Interviewer: The target is the intracellular iron chaperone frataxin from Jeotgalicoccus: MIFDAYLEKIKEKDKRTHVGEILEFIHEEFPELDCTVKWNQPFFLNEGTFIIAVSVAKNHMSIAPEEKTMEKFADRIDAAGYSKTKGLFKIKFSDKIDWQLLIDIIAFNIKDKNDYTRLWR

The starting minibinder is: NREELKEIFEEIVELGEEMEEEEKFPPLIDTEDVEDLFEDDSNPEDKENVYLMMIEFLEDVANKNPKNKKEADYYKDELKRIYKEFKKSQ

The predicted pose of the binder on its target:
């Protein structure tokens, strides 16, 4: 997996396993997405445009799907129990992962940005 | 030093949060994450990871809109200086 070198930098095995699970899931569900490391973090792109990024903090992963998508999915993010800002939401390593929410967010971004060719909106 | 590094990380997070809508980038951390990063000195790799993230972020800010280039370059140069001094003190 393209993210293997990134994952090896995460020293805590349980944290590394949780992050690896999310990255592998996204890659398997959306094999059309290009996987790259940008800003020293995992990024997923569709034909050059940004779709979603994952970052790792002390006790959570942060999912960055852009503000438009945060607004569209705000109620479902809250219902999943994830805290959020305007531009990201946080999945604690102790939380259950709402896989369908991730699928729907990524699918929305792919469709909403289908005419984009530049990295940022 | 450690306090300077925390402060400049917070300033760069705030720079990103205060950008106009058409210039924004997806944030990857917030100021709460910076506070958590500095509660514990046992994970120096985490500080290095955020440093590298912010260098690339500032390069993208500088490249996206010429009006932001001077400010982004200032923060990038200061972050490099502060991080170098922080590493020497470790």

Designer: All structures and changes in binding here are computed predictions rather than measurements.

Interviewer: Do the mutations F25Y, P26M, L28Y and D60Q make the binder stick better?

Designer: No, predicted binding is far worse, so the start remains the baseline. The binder's F25, P26 and L28 normally cover target W39, F43, F50 and W120, while its D60 pairs with target K38. Larger loop residues may not fit, but the variant has no reliable pose to check.

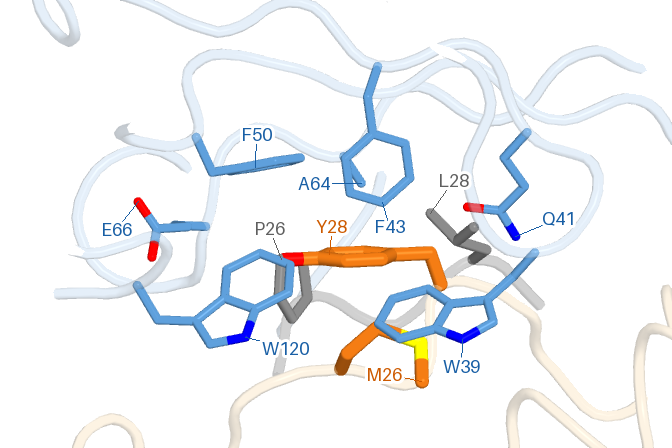
L28Y and P26M near target W39, F43, F50 and W120, with old side chains gray, new ones orange and target residues blue. These views use one predicted model apiece and draw its polar contacts as dashes; a bond that most other predictions lack is treated as absent in the text.

Interviewer: Would you keep or drop a variant with E32Q, D40Y, E45D and F57T?

Designer: Drop it; predicted binding suffers badly, and its placement is uncertain. The baseline's E32 and E45 form salt bridges with target K90 and K11, and its F57 touches target W39. Neutralizing one acid, shortening another and removing the ring could all contribute.

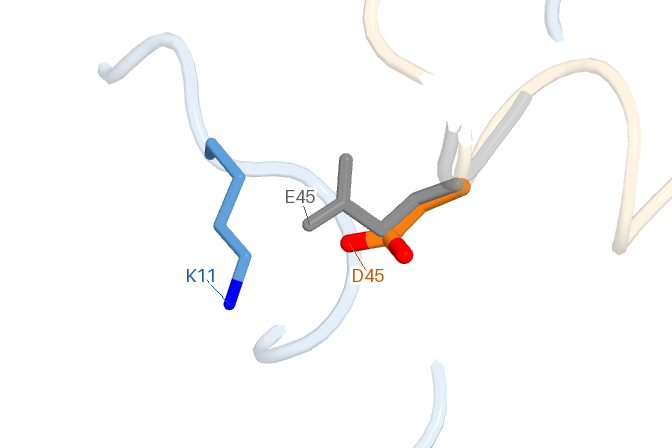
E45D beside target K11.

Interviewer: With E21Q, N49S, E56L and D60S, is the binder stronger or weaker?

Designer: Much weaker, by prediction, with no dependable pose. E21Q removes a like charge near target E67, but the other mutations replace residues that hydrogen-bond to target W39 and N40, which may outweigh any relief.

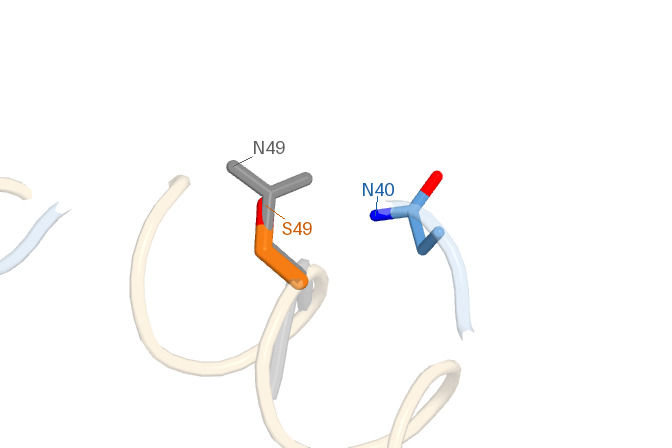
N49S near target N40, with the variant laid onto the baseline pose.

Interviewer: Do E56M and F57M improve binding?

Designer: No, predicted binding stays roughly where it is, and the baseline stands. Both methionines lie against target W39, although the hydrogen bond to its backbone goes, as does binder E45's salt bridge to target K11. Flexible nonpolar side chains seem an adequate substitute here.

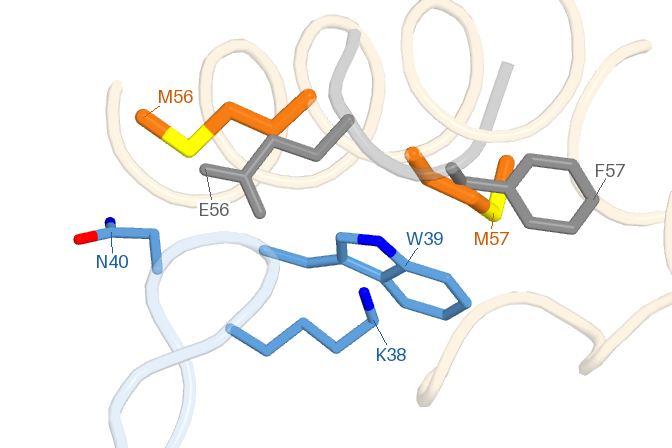
E56M and F57M beside target K38, W39 and N40.

Interviewer: Would you keep L28M, E32R, E39I and E45D?

Designer: Drop them; modelled binding falls sharply. The binder's three glutamates pair with target K90, K58 and K11, and these mutations respectively reverse, remove and pull back their charges. Poorer charge matching is plausible, though no trustworthy pose confirms it.

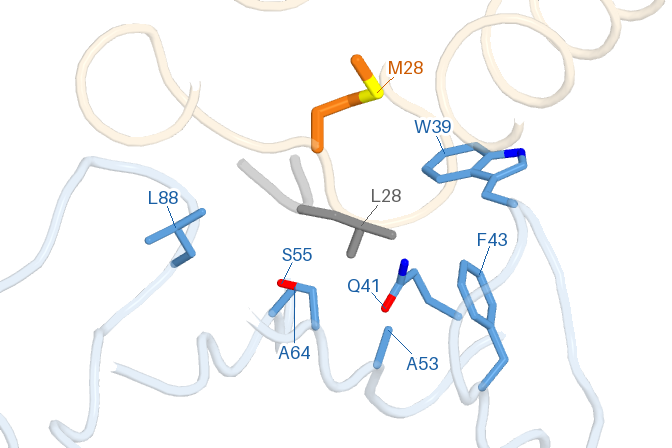
L28M near target W39, Q41 and F43, with the variant laid onto the baseline pose.

Interviewer: Would E21R, F25L, D30A and E56I give a stronger or weaker binder?

Designer: Far weaker in the prediction, with the new contacts unresolved. The binder gives up an aromatic ring against target W39 and W120, an acid paired with target K90, and a side chain that hydrogen-bonds to the backbone of W39.

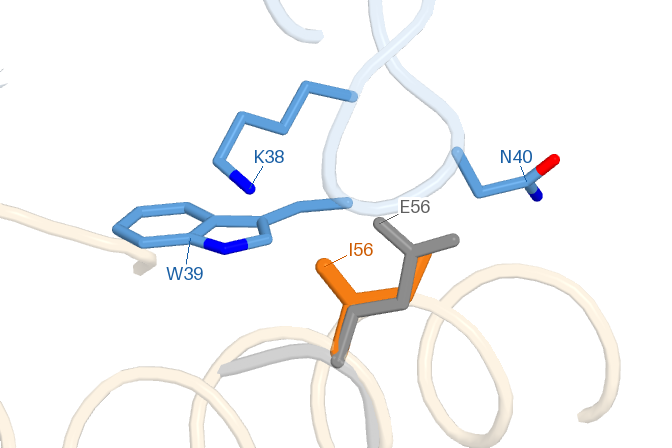
E56I near target K38, W39 and N40, with the variant laid onto the baseline pose.

Interviewer: Does the binder hold on better with L28A, I29M, N49D and E56K?

Designer: No, it is expected to bind far worse, and it finds no convincing pose. Binder L28 normally nestles against target W39, Q41 and F43. Alanine would probably leave a gap, but this step cannot separate that from the other mutations.

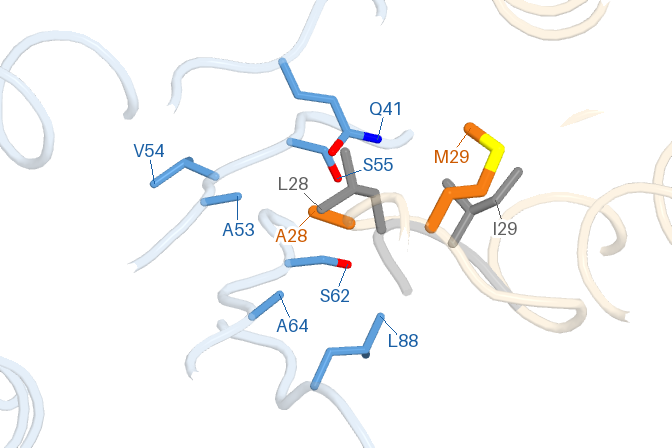
L28A and I29M near target Q41, S55 and L88.

Interviewer: Keep or drop P27M, L28I, M53S and D60Q?

Designer: Drop them; predicted binding is much poorer, with no clear placement. In the baseline, P27 rests on target G87 and L88, while binder L28, M53 and D60 all meet target W39. Changing their shape, size and charge together may undo that enclosure.

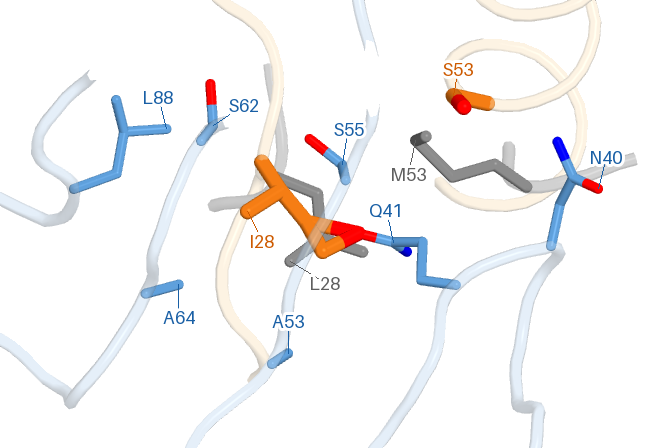
L28I and M53S near target N40, Q41 and S55.

Interviewer: Is the result stronger or weaker with E20R, D46L, E56Q and D73E?

Designer: Much stronger, as predicted, and all four enter the baseline. Binder D46 has no steady contact, whereas leucine reaches target V56, adding a nonpolar contact. Binder Q56 stays against target W39 and also meets N40, hydrogen-bonding to its backbone; an amide can donate hydrogen bonds as well as accept them.

Elsewhere, binder D33 settles against target A57 and H60, while the contacts with target E67, both attractive and repulsive, disappear, along with binder F25's touch on target W120. Binder positions 20 and 73 make no lasting contact, so D46L and E56Q are the likelier contributors, though neither is isolated.

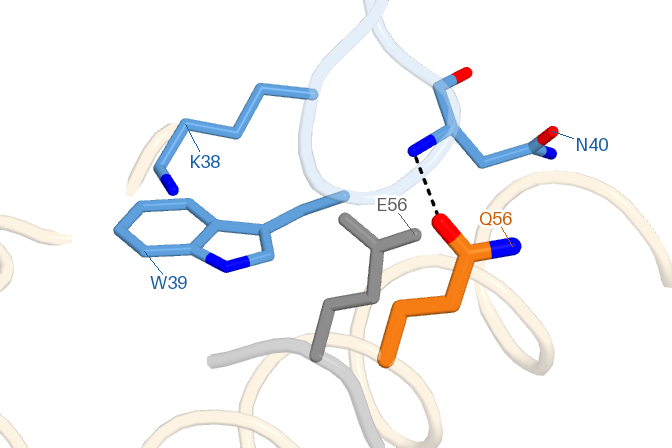
E56Q beside target K38, W39 and N40.

Interviewer: Do I29L and D33N make this baseline stick better?

Designer: No, predicted binding is far worse, and the pose becomes uncertain. Binder I29 touches target A57, while binder D33 hydrogen-bonds to target H60 and pairs with K90. Asparagine has a similar shape but cannot form that salt bridge, a possible cause alongside the altered branching at 29.

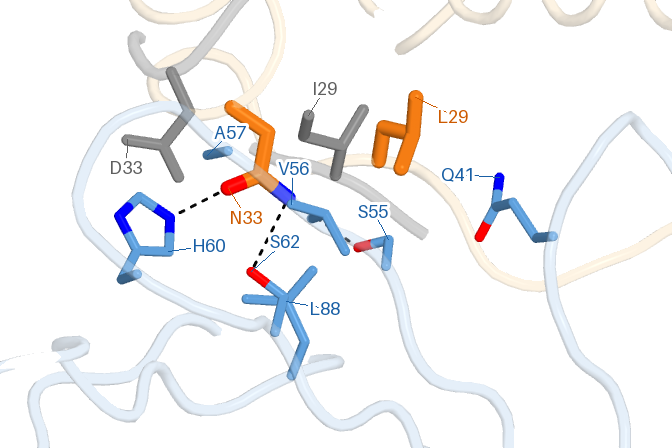
D33N and I29L near target S55, A57 and H60.

Interviewer: Would you keep or drop E23H with L52I?

Designer: Keep them; predicted binding improves, and both join the baseline. Binder E23 only grazes target W120, and histidine has no steady partner. Isoleucine at 52 touches target N40 just as leucine does, so the direct contacts don't explain the gain.

It may be indirect: binder E32 pairs with target K90, binder L46 reaches target K58, and binder Q56 adds a hydrogen bond to target W39's backbone. Binder D30 and D33 lose some packing.

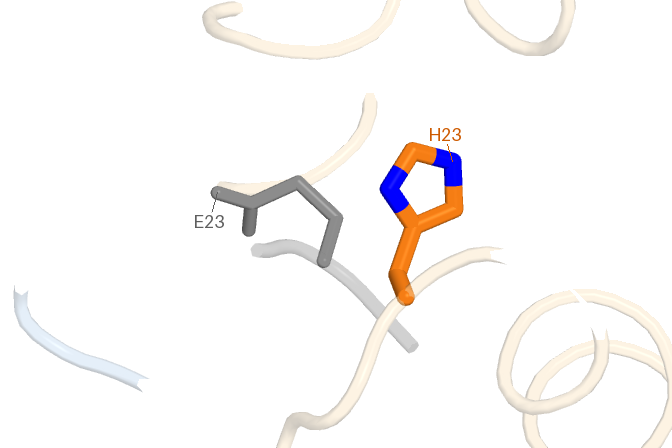
E23H, with the old binder laid onto the new pose and no target residue close enough to draw.

Interviewer: Would you call the binder stronger or weaker with N43S and F57P?

Designer: Far weaker, by prediction. Binder position 43 loses only faint contacts. P57 still touches target W39, but binder M53 no longer does. Proline lacks the backbone hydrogen that helical bonding needs, so it may distort the helix carrying both residues.

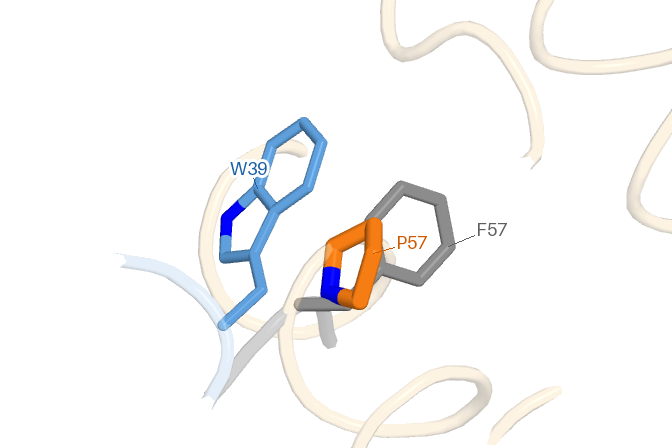
F57P beside target W39.

Interviewer: Do P26E, E32S, S42V and L46S help binding?

Designer: No, computed binding drops steeply, leaving no reliable pose. Binder P26 sits among target W39, F43, F50 and W120, probably a poor home for an acid. The serines also remove the charge facing target K90 and the nonpolar bulk along target V56 to K58.

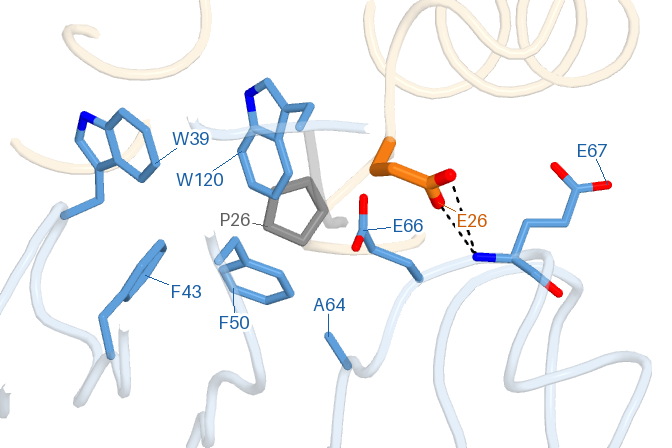
P26E near target W39, F43, F50, E66 and W120.

Interviewer: Is a variant with F25A, D33Q, L37K and K64F one to keep?

Designer: Drop it; predicted binding suffers greatly, and the pose shifts. Binder A25 loses target W39, and binder Q33 loses the bonds to target H60 and K90. The new F64 reaches target W120, but that apparently cannot compensate. Backbone hydrogen bonds from binder L28 and D36 to target S55 and K58 also go.

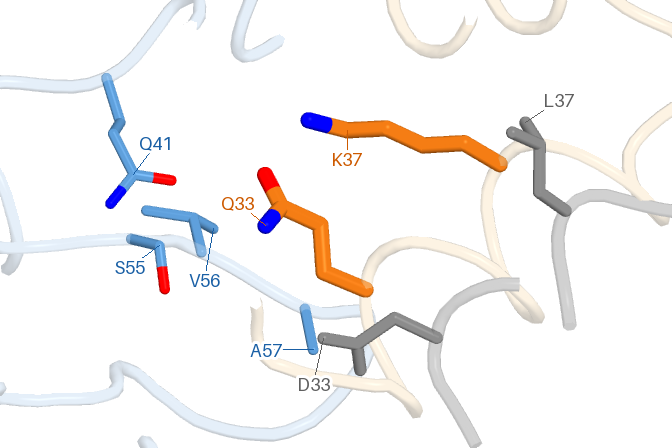
D33Q and L37K near target S55, V56 and A57, with the old binder laid onto the new pose.

Interviewer: Stronger or weaker with F25W, L46E, M53K and F57I?

Designer: Much weaker in the model. Binder W25, though larger, loses the hold on target W39 and W120. Binder E46 trades contact along target V56 to K58 for a salt bridge with K15, and binder K53 hydrogen-bonds to target Q41. These polar links seem not to repay the lost packing.

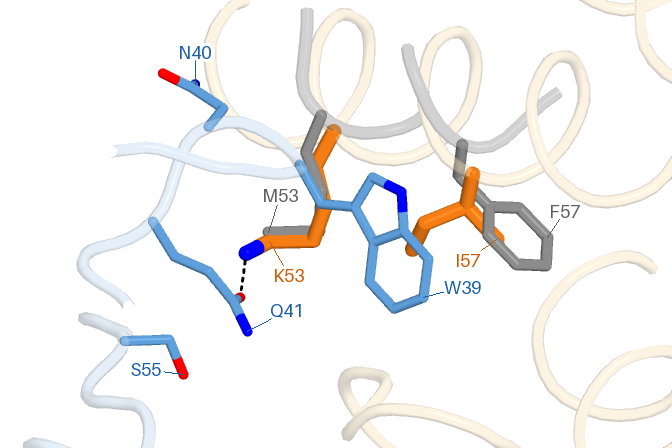
M53K and F57I near target W39, N40 and Q41.

Interviewer: Does binding improve with F25L, S42Q, M53E and F57I?

Designer: No, it is predicted to be far worse, with no settled placement. Binder F25, M53 and F57 all lean on target W39. Removing both rings and putting an acid beside that tryptophan may spoil its largely nonpolar surroundings.

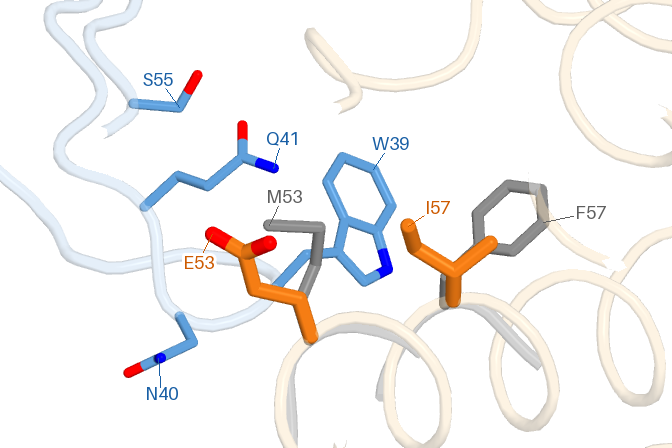
M53E and F57I near target W39, N40 and Q41.

Interviewer: Would you keep F25T with L46F?

Designer: Drop them; expected binding is much poorer. Binder T25 still touches target W39 and W120, but binder F46 meets only target V56, losing A57 and K58. Binder D36's backbone hydrogen bond to K58 also disappears. The rigid ring may fit less well than leucine, though the smaller threonine could share the blame.

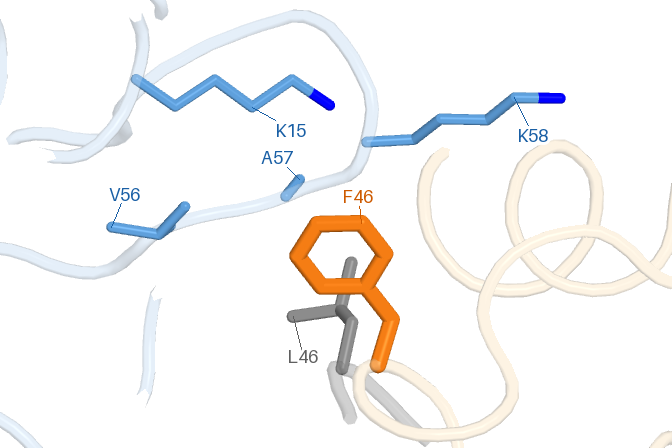
L46F near target K15, V56, A57 and K58.

Interviewer: Do I29L, D33N, L46I and F57Y make a stronger or weaker binder?

Designer: Far weaker, as modelled, and the new contacts are uncertain. D33N again removes a charge paired with target K90. Since I29L and D33N already do badly together, this step says little about L46I or F57Y.

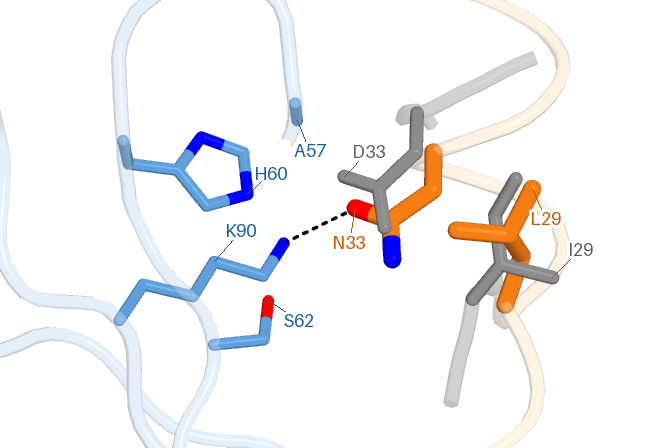
D33N and I29L near target A57, H60 and K90.

Interviewer: Do P27S and D33W make the binder stick better?

Designer: No, predicted binding is far worse. Binder S27 only brushes target G87 and L88, where proline sits closely. Binder W33 exchanges the bonds to target H60 and K90 for contact with Q41 and S55. The pose shifts, perhaps to accommodate that bulk, and binder L28 leaves target W39 and Q41.

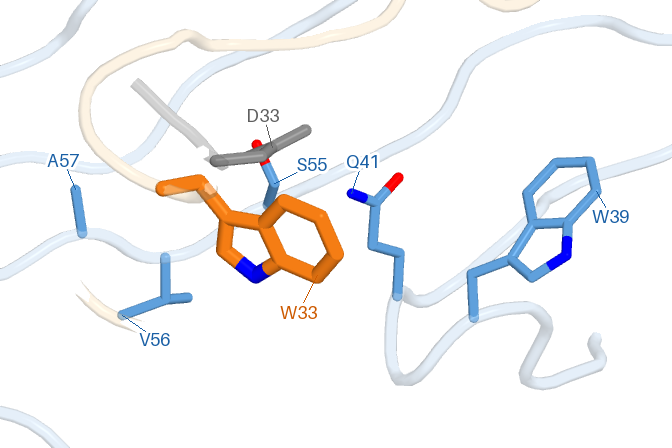
D33W near target W39, Q41 and S55, with the old binder laid onto the new pose.

Interviewer: Which design is best overall?

Designer: The one carrying E20R, E23H, D46L, L52I, E56Q and D73E. It is predicted to bind far better than the start, with a confidently modelled interface: NREELKEIFEEIVELGEEMREEHKFPPLIDTEDVEDLFEDDSNPELKENVYIMMIQFLEDVANKNPKNKKEAEYYKDELKRIYKEFKKSQ

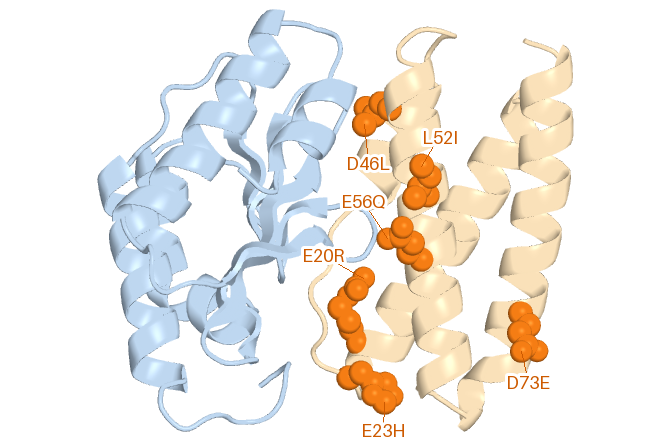
The final complex, with the target pale blue, the binder pale orange and side chains that differ from the start as orange spheres.

Interviewer: What does this target want from a binder?

Designer: The predictions favor surrounding target W39 with nonpolar side chains: binder F25, P26 and L28 from the loop, and M53 and F57 from the helix. That loop also covers target F43, F50 and W120, with binder P27 against target G87 and L88. The best design adds a leucine at 46 along target V56 to K58, and an amide at 56 bonding to the backbone of target W39 and N40.

Around this core, they favor acids facing the target's lysines: binder D30, E32 and D33 at K90, binder E39 and D40 at K58, and binder D60 at K38. The short acid at 33 also bonds to target H60.

They disfavor variants that replace binder D33, reshape the loop from 25 to 28, put proline at 57, make 53 polar, or exchange the leucine at 46. Methionines at 56 and 57 are tolerated together in the starting design. Every step combines mutations, so each preference at a single position remains an inference.